Interviewer: A lone tryptophan sits on a strand of this site, in a largely acidic protein. The target is a DUF3006 domain-containing protein from Bacillota, possibly just one domain of it.

Target: MGDLINYLYHDVIIIDTDNNEWHGHVALFDPSEDNDNGEDSIAIRTPQKKGVLIEFSESEIKSIKKD

Starting minibinder: MTIEEIKEIAKNNTLEESKEILEKNGFKARELDHEDEEYGALPAVQLTNTKLRLKIKLFIPKGKKKLKAYISQKPPRKSR

In silico complex, binder last:
């Protein structure tokens, strides 16, 4: 998986490890030092669930690409 | 505690008041010592609640007086 920081402020398509497809805009990046699980993470703003950002750690992402 | 209640807390309280209320409601607070363009000046606080699957970042944007909250949630996972 490429470095998640490179997706910050980009639109993305994420396939999670349950094979769900998420479309959104990456609004946050948290480095591994700030996460209890020791992984980098991103959070997306998506119309698929309004009112909250959806967070993915590295291990929760099967694939990610810029949209 | 709901995402809407969290938003109302941040809207009506200072950063420290919001942190204290959220800690009393099961969130674990961590002070962020990394300056970010969106955070503006320190302090910024990260709050997590694994039972609710929520993470909150509280900060006052640069040049503003109003507290902002970013609320993120882990996607639902297979629980069975």
């Amino acid at each position: 998986m490429g470095d998640l920081i490179n997706y910050l402020y980009h639109d993305v398509i994420i396939i999670d490890t349950d094979n769900n497809e998420w479309h959104g805009h990456v609004a946050l990046f948290d480095p591994s030092e700030d996460n209890d699980n020791g992984e980098d993470s991103i959070a997306i703003r998506t119309p698929q669930k309004k009112g909250v950002l959806i967070e993915f750690s590295e291990s929760e992402i099967k694939s990610i690409k810029k949209d | 505690m709901t995402i809407e209640e969290i938003k109302e807390i941040a809207k009506n309280n200072t950063l420290e008041e919001s942190k204290e209320i959220l800690e009393k409601n099961g969130f674990k607070a961590r002070e962020l010592d990394h300056e970010d363009e969106e955070y503006g000046a320190l302090p910024a606080v990260q709050l997590t609640n694994t039972k609710l699957r929520l993470k909150i970042k509280l900060f006052i944007p640069k040049g503003k007086k109003k507290l902002k909250a970013y609320i993120s949630q882990k996607p639902p996972r297979k629980s069975r």

How do they meet?

Designer: Structures and binding effects alike are predictions from modelled interfaces, not measurements. The binder's fourth strand pairs with the target's backbone at Leu53 and Glu55. Binder Pro75 rests against that tryptophan, Trp22, while binder lysines and an arginine face the target's acidic residues.

Interviewer: What does binder Lys74 to Gln do?

Designer: Predicted affinity is essentially unchanged. This loop lysine forms salt bridges with target Glu55 and Glu60. Glutamine gives those up but still lies against Glu55 and hydrogen-bonds to Glu60, which may compensate. The starting design remains the incumbent.

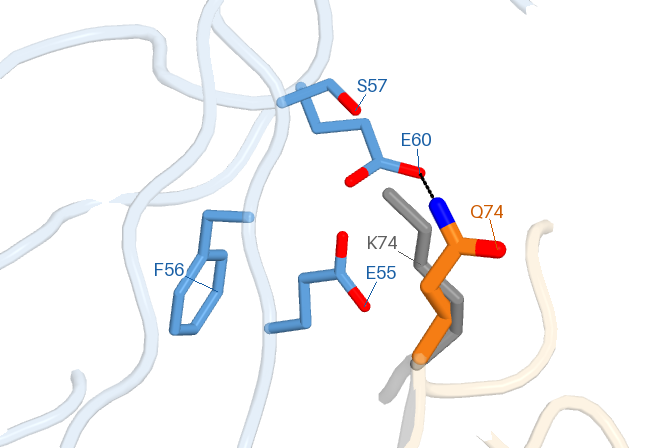
Lys74 to Gln, with the old side chain gray, the new one orange, and target residues, including Glu55 and Glu60, blue. Here and below, any dashes link polar atoms that lie close in one sampled model; the discussion ignores those that don't recur across predictions.

Interviewer: And next door, binder Gln73 to Glu?

Designer: Predicted affinity increases, and this mutant becomes the incumbent. Glutamine pairs through its backbone with target Leu53 and Glu55. Glutamate keeps that pairing, adds a salt bridge to Lys49, and settles against Val52 and Ile54. An acid plausibly suits this basic spot, though the bridge need not be the cause.

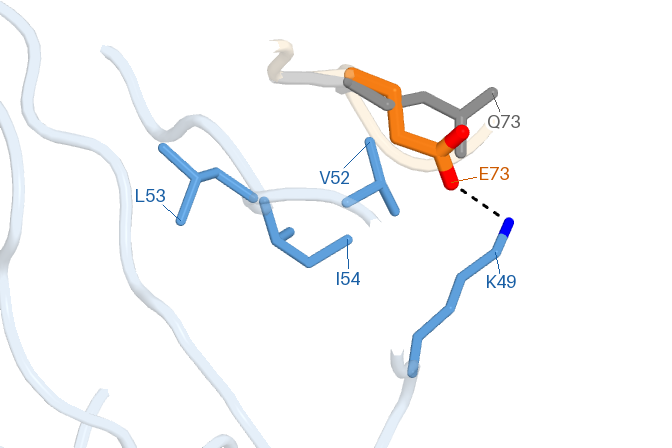
Gln73 to Glu, with target Lys49, Val52, Leu53 and Ile54.

Interviewer: How about binder Pro75 to Ile?

Designer: The prediction is about level, so proline stays. Isoleucine leaves target Trp22, keeps Ile54, and reaches Asp16, Phe56 and Glu60, with a backbone hydrogen bond to Glu55. Binder Glu73 loses some packing, so gains and losses may cancel.

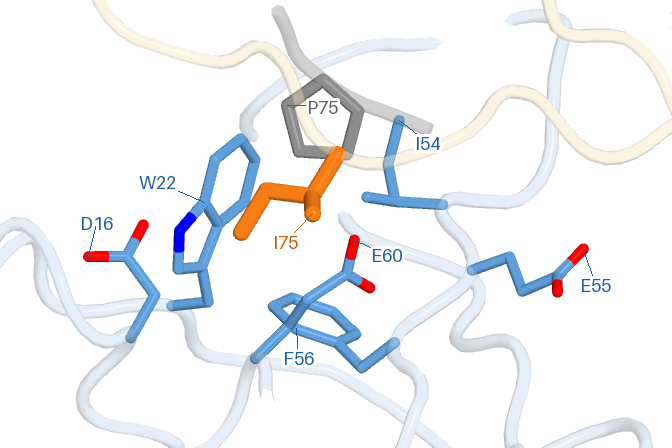
Pro75 to Ile, with target Trp22, Ile54 and Phe56.

Interviewer: On the binder's third strand, what about Lys55 to Met?

Designer: It is computed to be strongly unfavorable and is dropped. Lysine bridges target Asp30 and Glu55 and hydrogen-bonds to Asn35. With methionine, no reliable bound arrangement emerges. A nonpolar side chain probably leaves those polar groups without a partner.

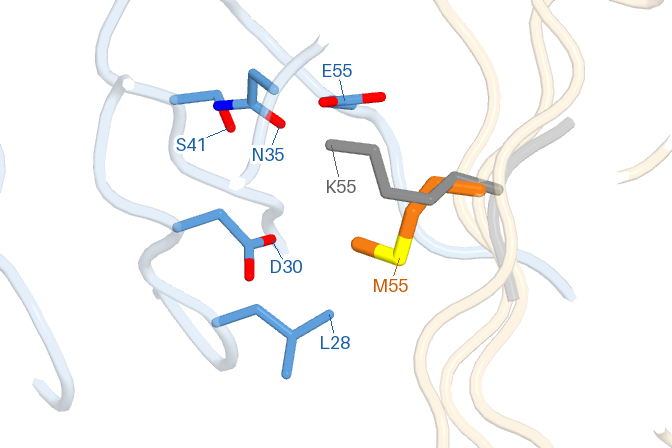
Lys55 to Met, with target Asp30, Asn35 and Glu55.

Interviewer: What happens with binder Arg77 to Asp?

Designer: The mutant is a poorer predicted binder, so arginine stays. In the incumbent, this loop residue forms a salt bridge with target Asp18. Aspartate puts a negative charge near that acid, presumably turning attraction into repulsion.

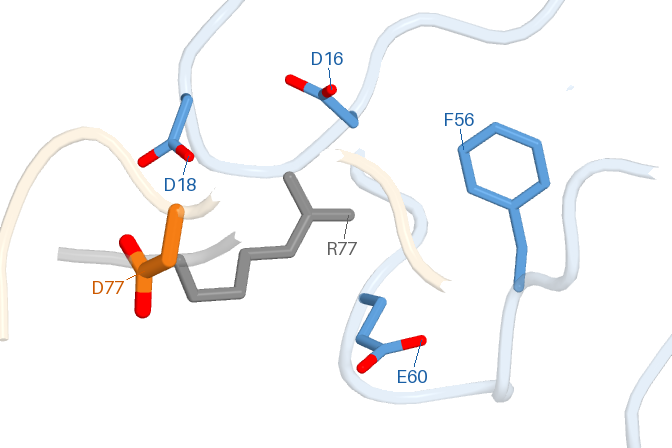
Arg77 to Asp, with target Asp16, Asp18 and Glu60.

Interviewer: And binder Gln46 to Arg, on the second strand?

Designer: Predicted affinity decreases, and it is set aside. Arginine keeps glutamine's hydrogen bond to the backbone of target Asp34 and adds a salt bridge to Asp30. However, binder Lys57 loses its own bridge to Asp30, and binder Arg30 loses target Asp36. The longer side chain seems to disturb its neighbors.

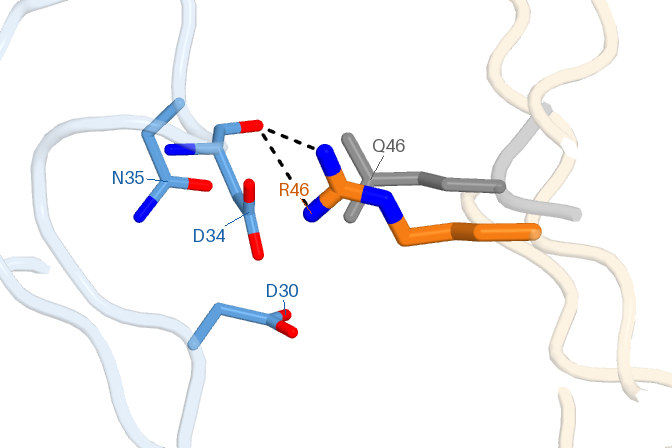
Gln46 to Arg, with target Asp30, Asp34 and Asn35.

Interviewer: What about Gln46 to Tyr?

Designer: That also comes out behind in the prediction. Tyrosine hydrogen-bonds to target Asp30 and Asn35 and lies against Asp34, but loses the bond to its backbone. Both replacements are larger than glutamine, so room may be limited. Glutamine stays.

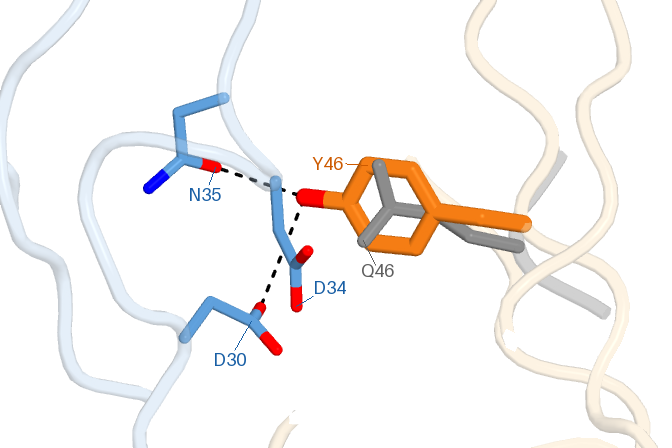
Gln46 to Tyr, with target Asp30, Asp34 and Asn35.

Interviewer: How does binder Tyr39 to Asn fare?

Designer: Predicted affinity hardly moves, and the incumbent stands. The loop tyrosine has no consistent partner, and asparagine only grazes target Tyr9, Ala27 and Leu28. Little is lost or gained.

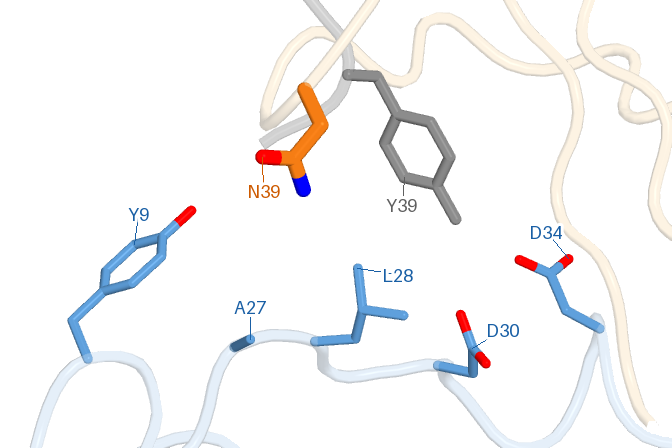
Tyr39 to Asn, with target Tyr9, Ala27 and Leu28.

Interviewer: And binder Lys55 to Leu?

Designer: It is expected to reduce affinity sharply and is discarded. As with methionine, the complex cannot be placed with confidence. Leucine cannot replace lysine's bonds to target Asp30, Asn35 and Glu55, again suggesting that this pocket rejects greasy side chains.

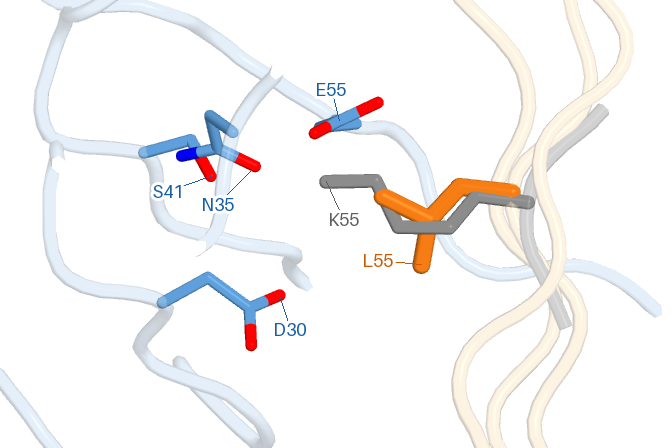
Lys55 to Leu, with target Asp30, Asn35 and Glu55.

Interviewer: On the binder's first strand, what does Leu32 to Ile do?

Designer: It gives a better predicted binder, which becomes the incumbent. Both side chains lie against target Asp34, so the local contact doesn't explain it. Farther along, binder Glu37 now engages target Tyr9 and His25. Isoleucine branches near the backbone and suits strands, so it may help position the following loop.

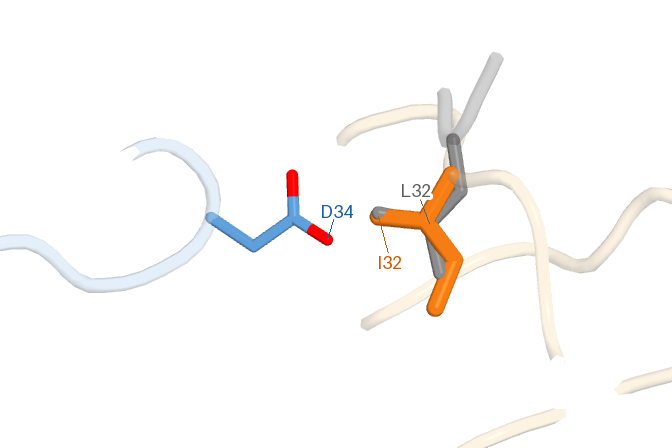
Leu32 to Ile, with target Asp34.

Interviewer: What about binder Tyr70 to Arg, on the fourth strand?

Designer: It comes out ahead in the prediction and joins Glu73 and Ile32 in the incumbent. Tyrosine rests on target Leu28, which arginine only brushes. Elsewhere, binder Glu37 gains a salt bridge to target Arg45 and binder Ser72 a hydrogen bond to Glu55, while some contacts with Tyr9, Leu28 and Trp22 go. The benefit may be indirect, or reflect added positive charge near an acidic target.

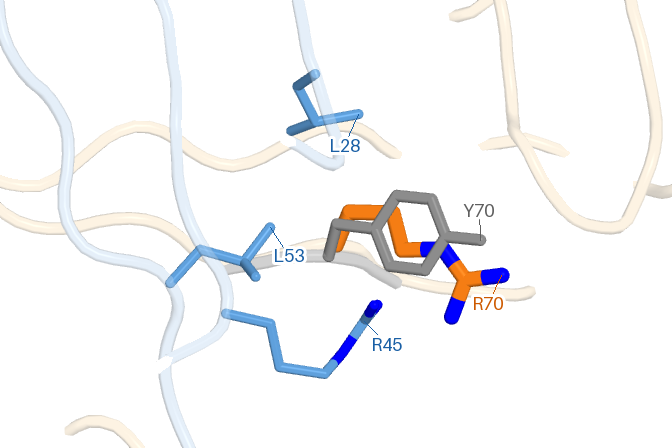
Tyr70 to Arg, with target Leu28, Arg45 and Leu53.

Interviewer: And binder Lys55 to His?

Designer: That is computed to be unfavorable, though less so than methionine or leucine. Histidine hydrogen-bonds to target Glu55 but loses the salt bridges and the link to Asn35. Its rigid, mostly neutral ring may fit the pocket awkwardly. Lysine stays.

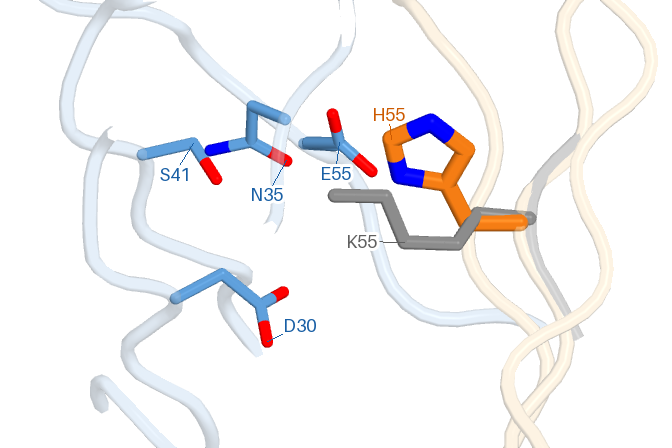
Lys55 to His, with target Asp30, Asn35 and Glu55.

Interviewer: How about binder Arg30 to Lys?

Designer: Predicted affinity holds roughly steady, so arginine remains. On the first strand, it hydrogen-bonds to the backbone of target Glu33 and Asp34 and bridges to Asp36. Lysine keeps only the Glu33 bond, suggesting that the others are dispensable.

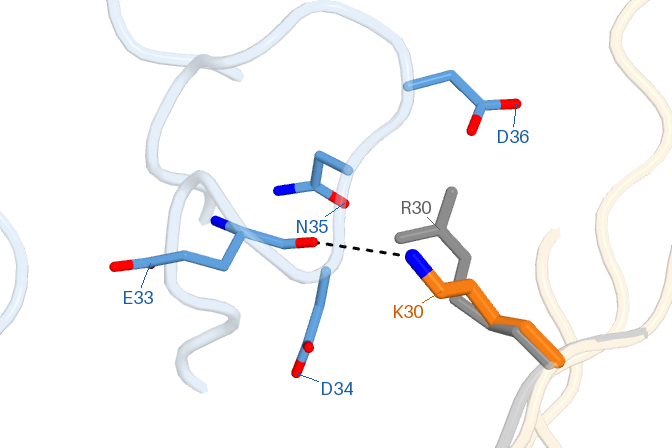
Arg30 to Lys, with target Glu33, Asp34 and Asp36.

Interviewer: What does binder Glu73 to Ala do?

Designer: The two are about even in the prediction, and glutamate is kept. Alanine loses the bridge to target Lys49 and the packing on Val52 and Ile54, but preserves backbone pairing with Leu53 and Glu55. The bridge therefore looks unnecessary in this incumbent, and is a doubtful explanation for glutamate's earlier gain.

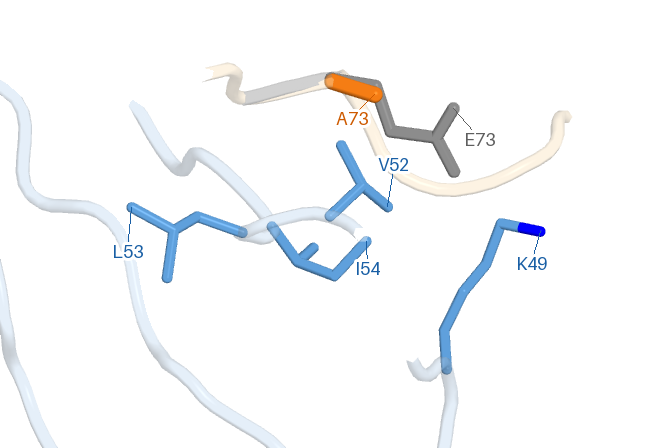
Glu73 to Ala, with target Lys49, Val52, Leu53 and Ile54.

Interviewer: And binder Lys55 to Asn?

Designer: Predicted affinity is about the same, leaving the incumbent in place. Asparagine only skims lysine's partners, target Asp30, Asn35 and Glu55. Positive charge is apparently not essential. A small polar group may leave room for water, where histidine and the nonpolar residues do not.

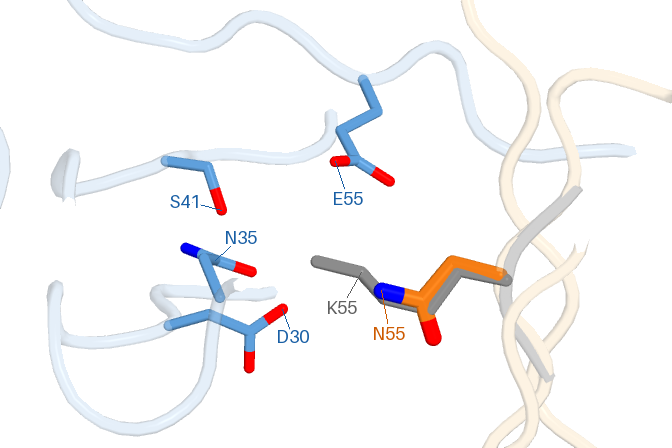
Lys55 to Asn, with target Asp30, Asn35 and Glu55.

Interviewer: What about binder Asp33 to Asn?

Designer: It is computed to be neutral and is not carried forward. Either side chain makes only glancing contact with target Asp34, so removing the charge probably relieves little repulsion.

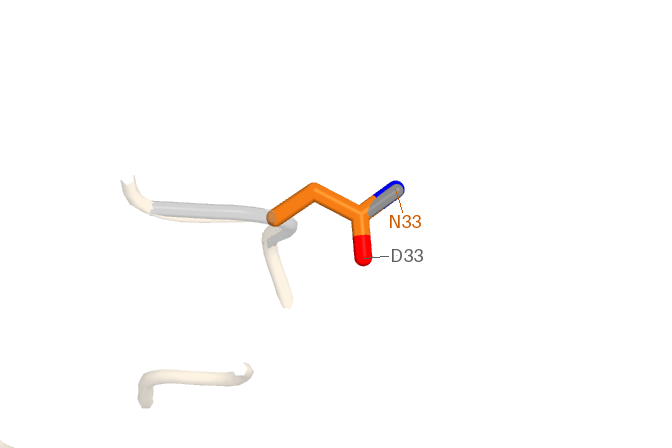
Asp33 to Asn, with no target residue near enough to be drawn.

Interviewer: And binder Lys57 to Tyr, on the third strand?

Designer: The prediction shows no real change, so lysine stays. Tyrosine trades the salt bridge with target Asp30 for a hydrogen bond to it and packing against Leu28, seemingly an even exchange.

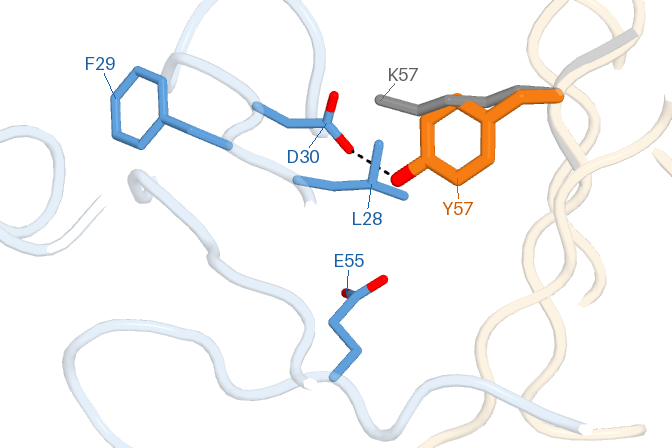
Lys57 to Tyr, with target Leu28 and Asp30.

Interviewer: Which design is best overall?

Designer: The one combining Leu32 to Ile, Tyr70 to Arg and Gln73 to Glu. It is a far better predicted binder than the start, with a confidently modelled interface.

Final design: MTIEEIKEIAKNNTLEESKEILEKNGFKAREIDHEDEEYGALPAVQLTNTKLRLKIKLFIPKGKKKLKARISEKPPRKSR

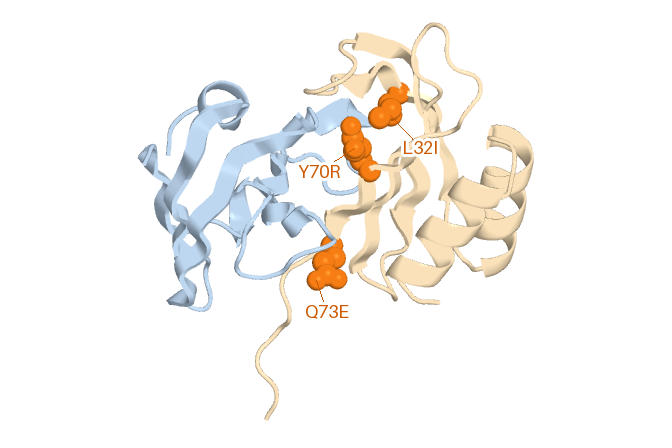
The final complex, with the target pale blue, the binder pale orange, and side chains that differ from the start as orange spheres.

Interviewer: What does this target want from a binder?

Designer: The predictions favor backbone pairing from binder Ile71 and Glu73 to target Leu53 and Glu55, flanked by nonpolar packing from binder Ile3 on Val52 and Pro75 on Trp22 and Ile54. Binder position 55, facing target Asp30, Asn35 and Glu55, is the most sensitive tested and does best with lysine or asparagine.

They also favor glutamine at binder position 46, isoleucine at 32, arginine at 70, and glutamate at 73, where alanine does about as well. Binder positions 30, 57, 74 and 75 contact the target but each tolerates the alternative tried. The predictions disfavor nonpolar residues or histidine at 55, bulky replacements at 46, and an acid at 77 beside target Asp18.